# Mutating a nanobody against a ribonuclease P protein

The starting design is a 119-residue nanobody whose three binding loops, CDR1 to CDR3, sit against a helix and the neighboring sheet and loop of the ribonuclease P protein component from Chitinophaga.

Target sequence: MVIAIKTYSFTKEERLKSRKLIETLFREGKAFSVFPYRVVYMPLPPADSKYPVQAGFSASSRHFPHAVDRNRVKRLTRECYRLQKHSLYTHLEQQATQLAVFFIYTDKKIADFSTLQHKISVILNRLKKETGITKA

Starting nanobody: QVKLEESGGGLVQAGRSLRLSCAASEHLSNFLKLGWFRQAPGKERESVAVIYSESGRTSYADSVKGRFTISRDNAKKTLYLQMNSLKPEDTAVYYCAARRIEDPEFASWGQGTQVTVSS

Numbering is sequential along each chain and follows no antibody scheme. All structures and binding effects here are computed, and experiments would be needed to confirm them.

The target helix presents Glu23 among basic Arg19, Lys20 and Arg27 and hydrophobic Ile22 and Phe26. The nanobody's CDR2 meets the charged residues through Tyr52, Glu54, Ser55 and Arg57. Leu32 of CDR1 and Ile101 of CDR3 cover the hydrophobic ones, while CDR3's Glu102 rests on target Ala59 and Ser60.

## R57Q+I101W

Nanobody Arg57 lies against the like-charged target Arg27, and Ile101 touches target Ile22, Phe26 and Phe102. With both replaced, predicted binding is essentially unchanged, so the starting design stays.

Gln57 hydrogen-bonds to Arg27, Trp101 lies along target Arg19, Ile22 and Glu23, and nanobody Glu105 gains a salt bridge to target Arg62. These gains may offset the aromatic contacts lost at position 101.

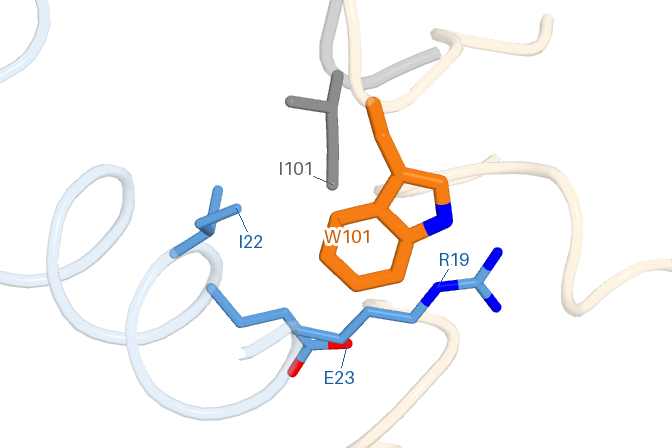
I101W near target Arg19, Ile22 and Glu23 (blue), with the old side chain (gray) overlaid on the pose of the new one (orange). Only one of the repeated predictions is pictured each time, with dashes for its possible hydrogen bonds; the text goes by what most predictions agree on, which may be fewer bonds.

## L32A+E54Y+R57P

Nanobody Leu32 touches target Glu23 and Phe26, Glu54 forms a salt bridge with target Arg19, and Arg57 meets target Arg27. The combination is computed to be unfavorable.

The mutant has no reliable pose. Reduced hydrophobic surface, a missing negative charge or a proline-constrained backbone could each contribute.

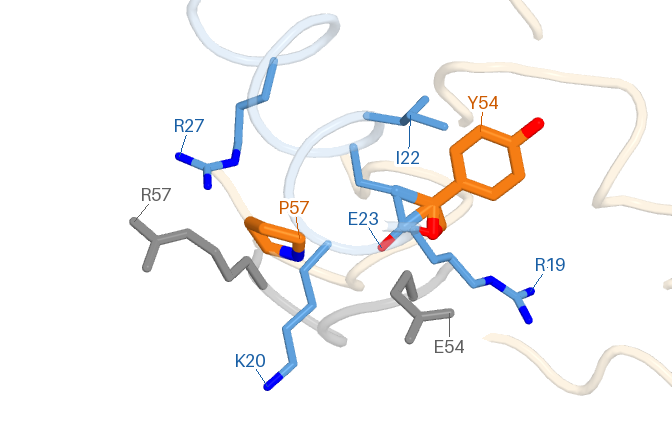
E54Y and R57P beside target Arg19, Lys20, Glu23 and Arg27.

## E54P

Besides pairing with target Arg19, nanobody Glu54 rests against Lys20 and Glu23 and hydrogen-bonds to the latter through its backbone. With proline here, predicted binding is weaker.

No clear binding geometry emerges. Proline has neither a charge nor a backbone NH, so it probably forfeits both polar interactions.

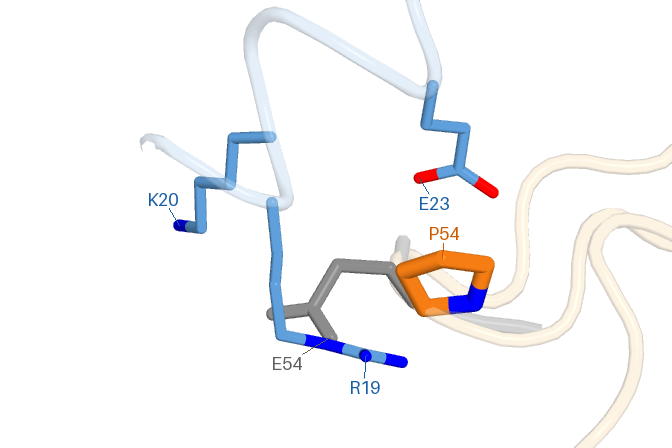
E54P overlaid on the earlier pose, with target Arg19, Lys20 and Glu23.

## E54N

Asparagine keeps an ordinary backbone but gives target Arg19 a shorter, neutral partner in place of Glu54. The mutation is predicted to impair binding.

The nanobody's placement is uncertain, but the result suggests that polarity and a backbone NH are not enough.

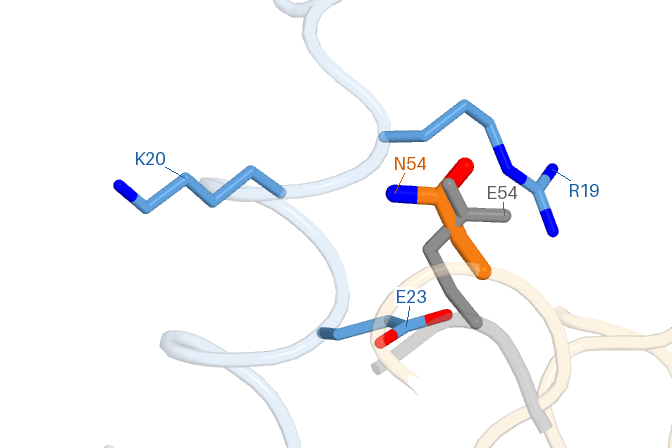
E54N beside target Arg19, Lys20 and Glu23.

## L32Y+Y52I+R57A

Nanobody Leu32, Tyr52 and Arg57 together cover target Glu23, Phe26 and Arg27. Enlarging the first and shrinking the other two gives weaker predicted binding.

The new contacts cannot be assigned. Crowding at position 32 and lost packing in CDR2 are both plausible causes.

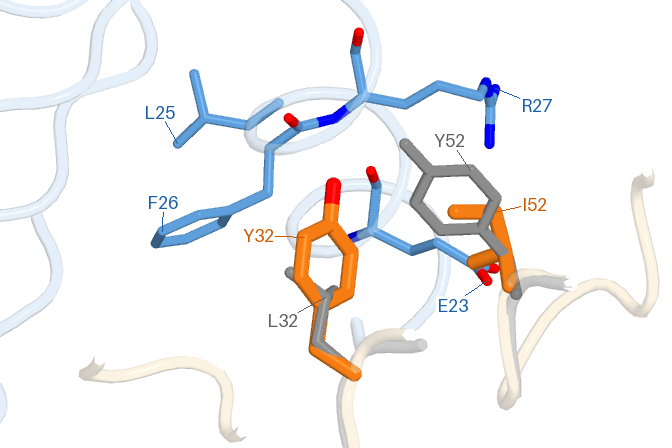
L32Y and Y52I overlaid on the earlier pose, with target Glu23, Phe26 and Arg27.

## E54D

Aspartate preserves the charge that Glu54 offers target Arg19, on a side chain one carbon shorter. The change is computed to be unfavorable.

There is no dependable pose to inspect. Reach may matter, since a salt bridge needs its charges at a suitable distance and angle.

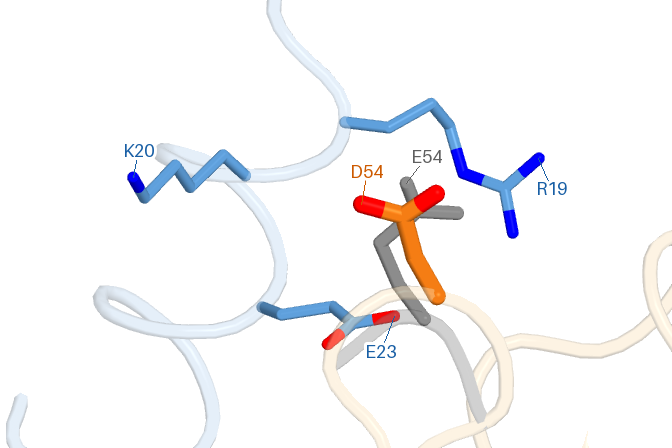
E54D beside target Arg19, Lys20 and Glu23.

## Y52N

The ring of nanobody Tyr52 lies against target Glu23 and Arg27. Substituting the small, polar asparagine is predicted to impair binding.

The complex is poorly defined. Asparagine probably cannot replace the broad surface that a ring offers those long side chains.

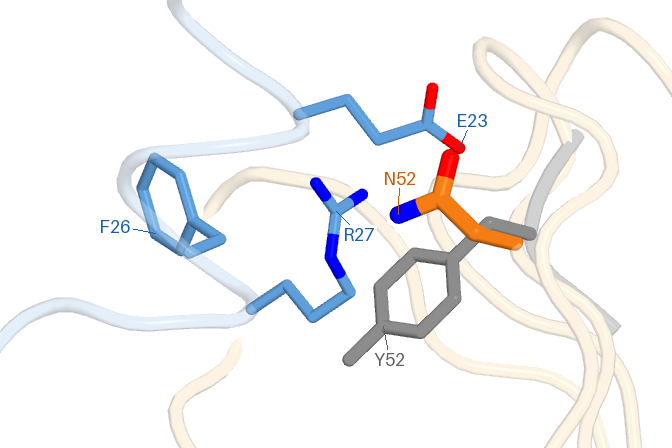
Y52N overlaid on the earlier pose, with target Glu23, Phe26 and Arg27.

## E54Q

Glutamine matches the length of Glu54 but removes the charge facing target Arg19. Predicted binding is weaker.

This mutant also lacks a trustworthy pose. Read alongside E54D, it suggests that position 54 needs charge and length together.

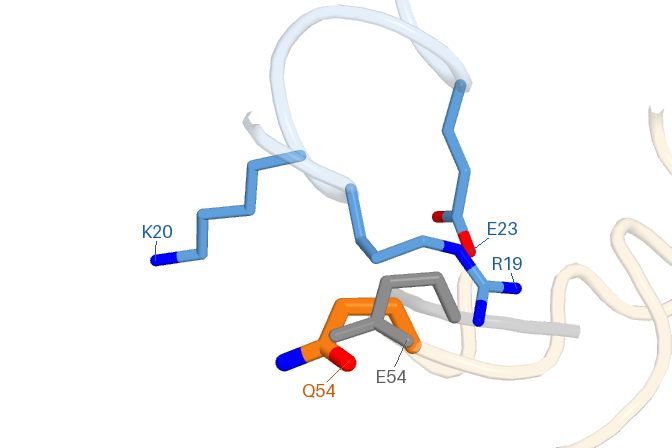
E54Q beside target Arg19, Lys20 and Glu23.

## E102R

Nanobody Glu102 rests on target Ala59 and Ser60, where a strand runs into a loop. Reversing its charge is computed to be unfavorable.

Where the arginine would settle is unclear. It may be too bulky, or be repelled by nearby target Arg62.

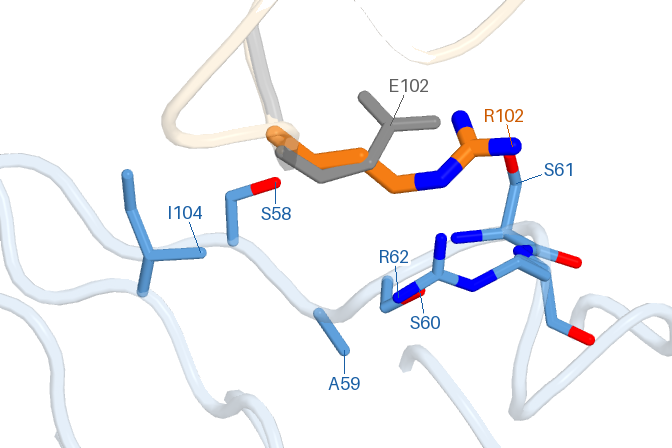
E102R overlaid on the earlier pose, with target Ala59, Ser60, Ser61 and Arg62.

## L32W+I101V

Nanobody Leu32 and Ile101 both touch target Phe26, and Ile101 also reaches target Ile22 and Phe102. Making one larger and the other smaller is predicted to impair binding.

No convincing arrangement results. Tryptophan might crowd the helix, or valine might leave a gap.

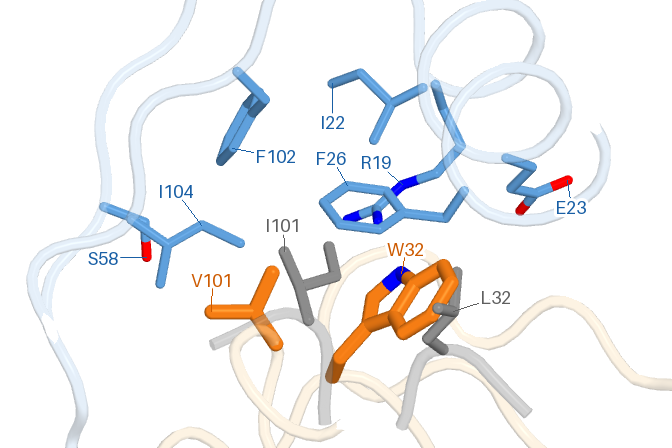
L32W and I101V near target Ile22, Glu23, Phe26 and Phe102.

## Y52S+R100P+P104L

Nanobody Tyr52 contacts target Glu23 and Arg27, Arg100 grazes target Ser61, and Pro104 has no lasting contact. Predicted binding is weaker for this mutant.

Its pose is unresolved. Losing the ring may hurt, as with Y52N, and moving a proline could reshape CDR3.

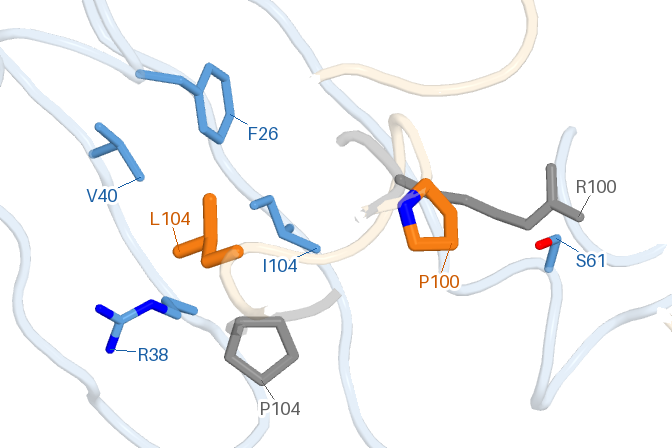
R100P and P104L overlaid on the earlier pose, with target Phe26, Arg38 and Ser61.

## S53P+R100H+D103E

These nanobody residues make only glancing contacts: Ser53 with target Glu23, Arg100 with Ser61, and Asp103 with Ser60 and Arg62. Changing all three is computed to be unfavorable, so the starting nanobody remains the best design so far.

Without a reliable pose, contacts cannot explain the result, although proline might distort CDR2.

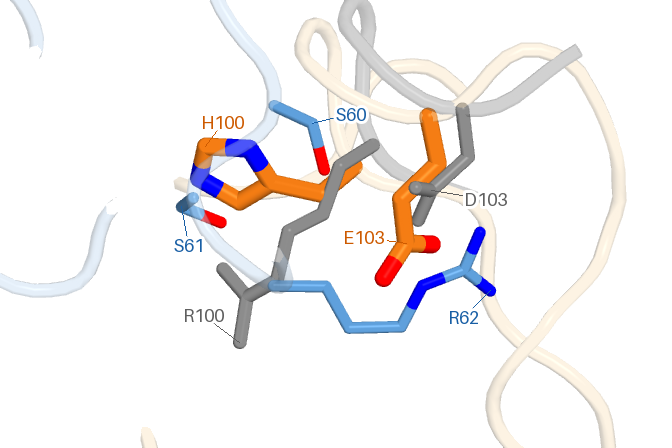
R100H and D103E overlaid on the earlier pose, with target Ser60, Ser61 and Arg62.

## Y52W

Tryptophan puts a larger ring system where Tyr52 meets target Glu23 and Arg27. Predicted binding is much stronger, and this becomes the best design so far.

Trp52 keeps both contacts and adds target Phe26. Elsewhere, nanobody Asp103 gains a hydrogen bond to the backbone of target Ser61, and Glu105 a salt bridge to target Arg62. The broader ring probably covers the helix more fully, which may also help seat CDR3.

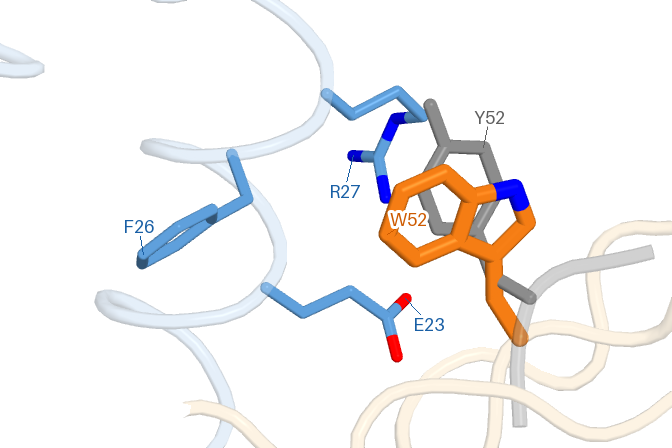
Y52W beside target Glu23, Phe26 and Arg27.

## W52Y+S53A

Nanobody Trp52 now spans target Glu23, Phe26 and Arg27, and the Ser53 backbone hydrogen-bonds to Glu23. Restoring tyrosine while trimming Ser53 to alanine is predicted to impair binding greatly.

Ala53 keeps the backbone bond, but Tyr52 misses Phe26, and nanobody Glu54 loses its salt bridge to target Arg19 and its contact with Lys20. Removing tryptophan is the likely main cause, though S53A may contribute.

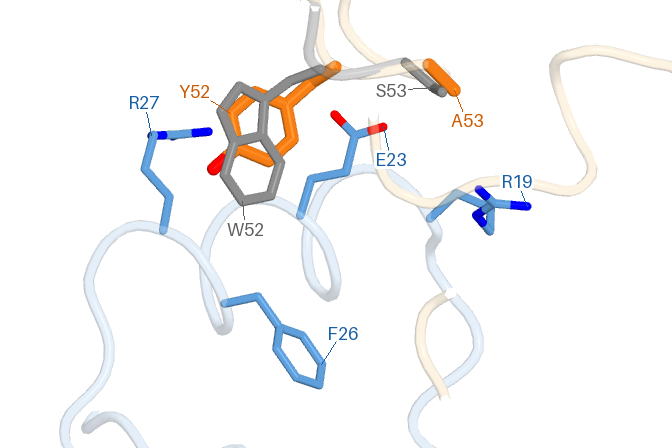
W52Y and S53A near target Arg19, Glu23, Phe26 and Arg27.

## R57Y

In the Y52W design, nanobody Arg57 still holds a positive charge against target Arg27. With neutral tyrosine in its place, predicted binding is much weaker, and the mutant is set aside.

No credible pose is available to explain the drop. Removing an apparent repulsion does not guarantee a gain.

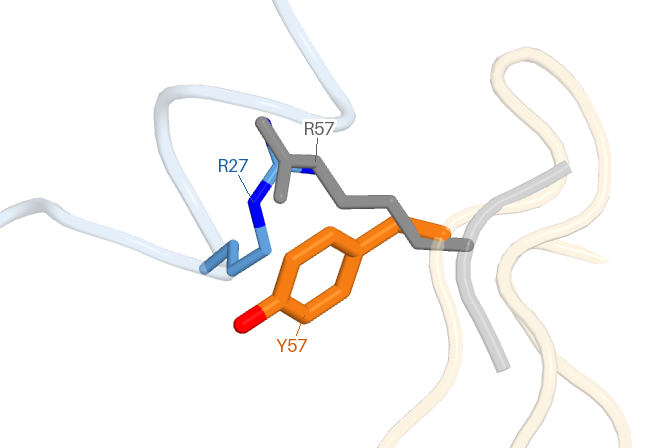
R57Y beside target Arg27.

## R57Y+R99M+D103E

The same mutation opposite target Arg27 now comes with two in CDR3, where Arg99 brushes target Phe26 and Asp103 hydrogen-bonds to the side chain and backbone of target Ser61. The combination is computed to be favorable, and all three join Y52W in the best design so far.

Tyr57 lies against Arg27 without charge repulsion, Met99 has no persistent contact, and Glu103 only skims target Ser61 and Arg62. Nanobody Glu102 gains contacts with target Ala59 and Ser60 and a hydrogen bond to Ser61. Since R57Y alone is unfavorable, the gain seems to depend on one or both CDR3 mutations, perhaps through a resettling of that loop.

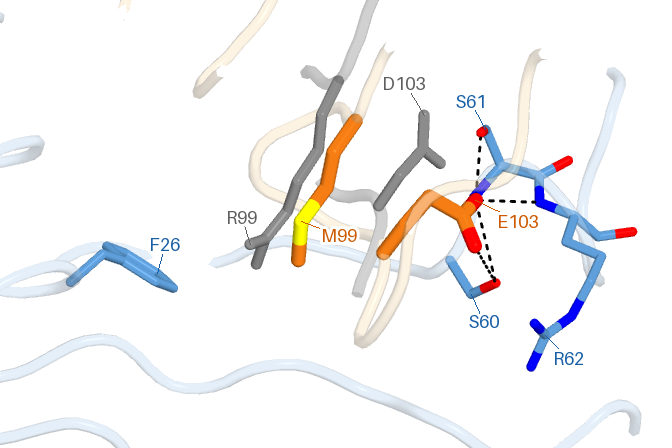
R99M and D103E with target Phe26, Ser60, Ser61 and Arg62.

## F31P+K33A

Neither Phe31 nor Lys33, which flank Leu32 in CDR1, touches the target consistently. Replacing them is predicted to improve binding, and both mutations are carried forward.

The pose shifts. The Pro31 backbone and nanobody Asn30 now hydrogen-bond to target Arg19, replacing a backbone bond from nanobody Ser29, while Ala33 makes no regular contact. Leu32 gains target Ile22, and both Leu32 and Ile101 leave target Phe26. Proline may stabilize a useful loop shape, and removing lysine may suit this basic surface, but neither mutation is tested alone.

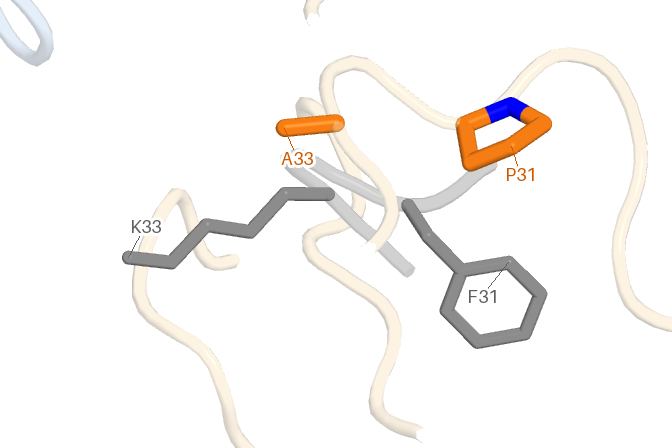
F31P and K33A, with no target residue close enough to be drawn.

## S55A

Nanobody Ser55 hydrogen-bonds to target Glu23 through both its backbone and its hydroxyl. With alanine, predicted binding is much weaker, so serine stays.

Only the backbone bond survives. The hydroxyl probably matters because a carboxylate covered by a binder needs hydrogen-bond donors to replace displaced water.

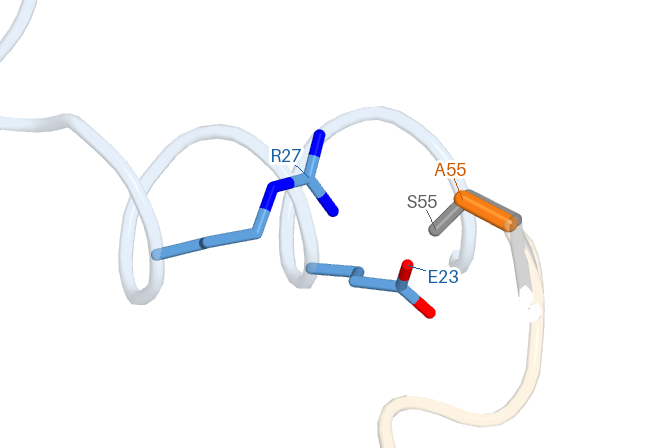
S55A near target Glu23 and Arg27.

## The final design

The best design overall is F31P+K33A+Y52W+R57Y+R99M+D103E. Its predicted binding is much stronger than that of the starting nanobody, and its interface is modelled with confidence.

Final sequence: QVKLEESGGGLVQAGRSLRLSCAASEHLSNPLALGWFRQAPGKERESVAVIWSESGYTSYADSVKGRFTISRDNAKKTLYLQMNSLKPEDTAVYYCAAMRIEEPEFASWGQGTQVTVSS

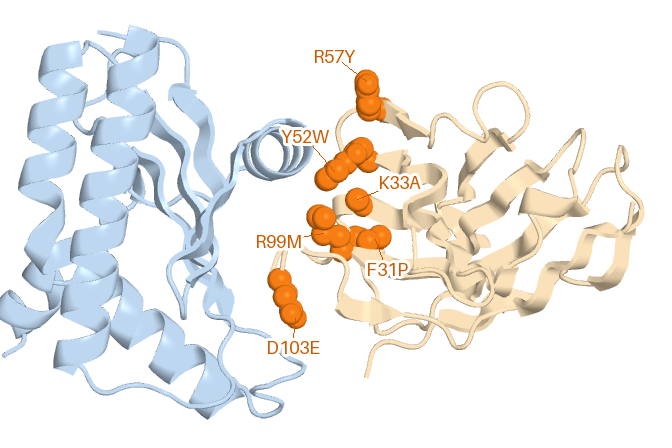
The final complex, with the target pale blue, the nanobody pale orange and the mutated side chains as orange spheres.

## What this target wants from a binder

The predictions favor a close fit between CDR2 and the target helix. Position 52 does best with a broad aromatic side chain, tryptophan, spanning target Glu23, Phe26 and Arg27. Position 54 appears to need the charge and reach of glutamate for target Arg19. Position 55 favors the serine hydroxyl, which joins the backbone of residues 53 to 55 in hydrogen-bonding to Glu23.

Around this core, nanobody Asn30 and Pro31 hydrogen-bond to target Arg19, and Glu103, in the final pose, to target Ser61. Nonpolar side chains cover the hydrophobic patch, with Leu32 and Ile101 on target Ile22 and Pro104 on target Phe26 and Phe102. Tyr57 meets target Arg27, but is favored only alongside the CDR3 mutations.

The predictions argue against shrinking position 52, shortening or neutralizing Glu54, removing the Ser55 hydroxyl, or putting arginine at nanobody position 102. They also support exploring loop residues with little direct contact, and judging each mutation together with those that accompany it.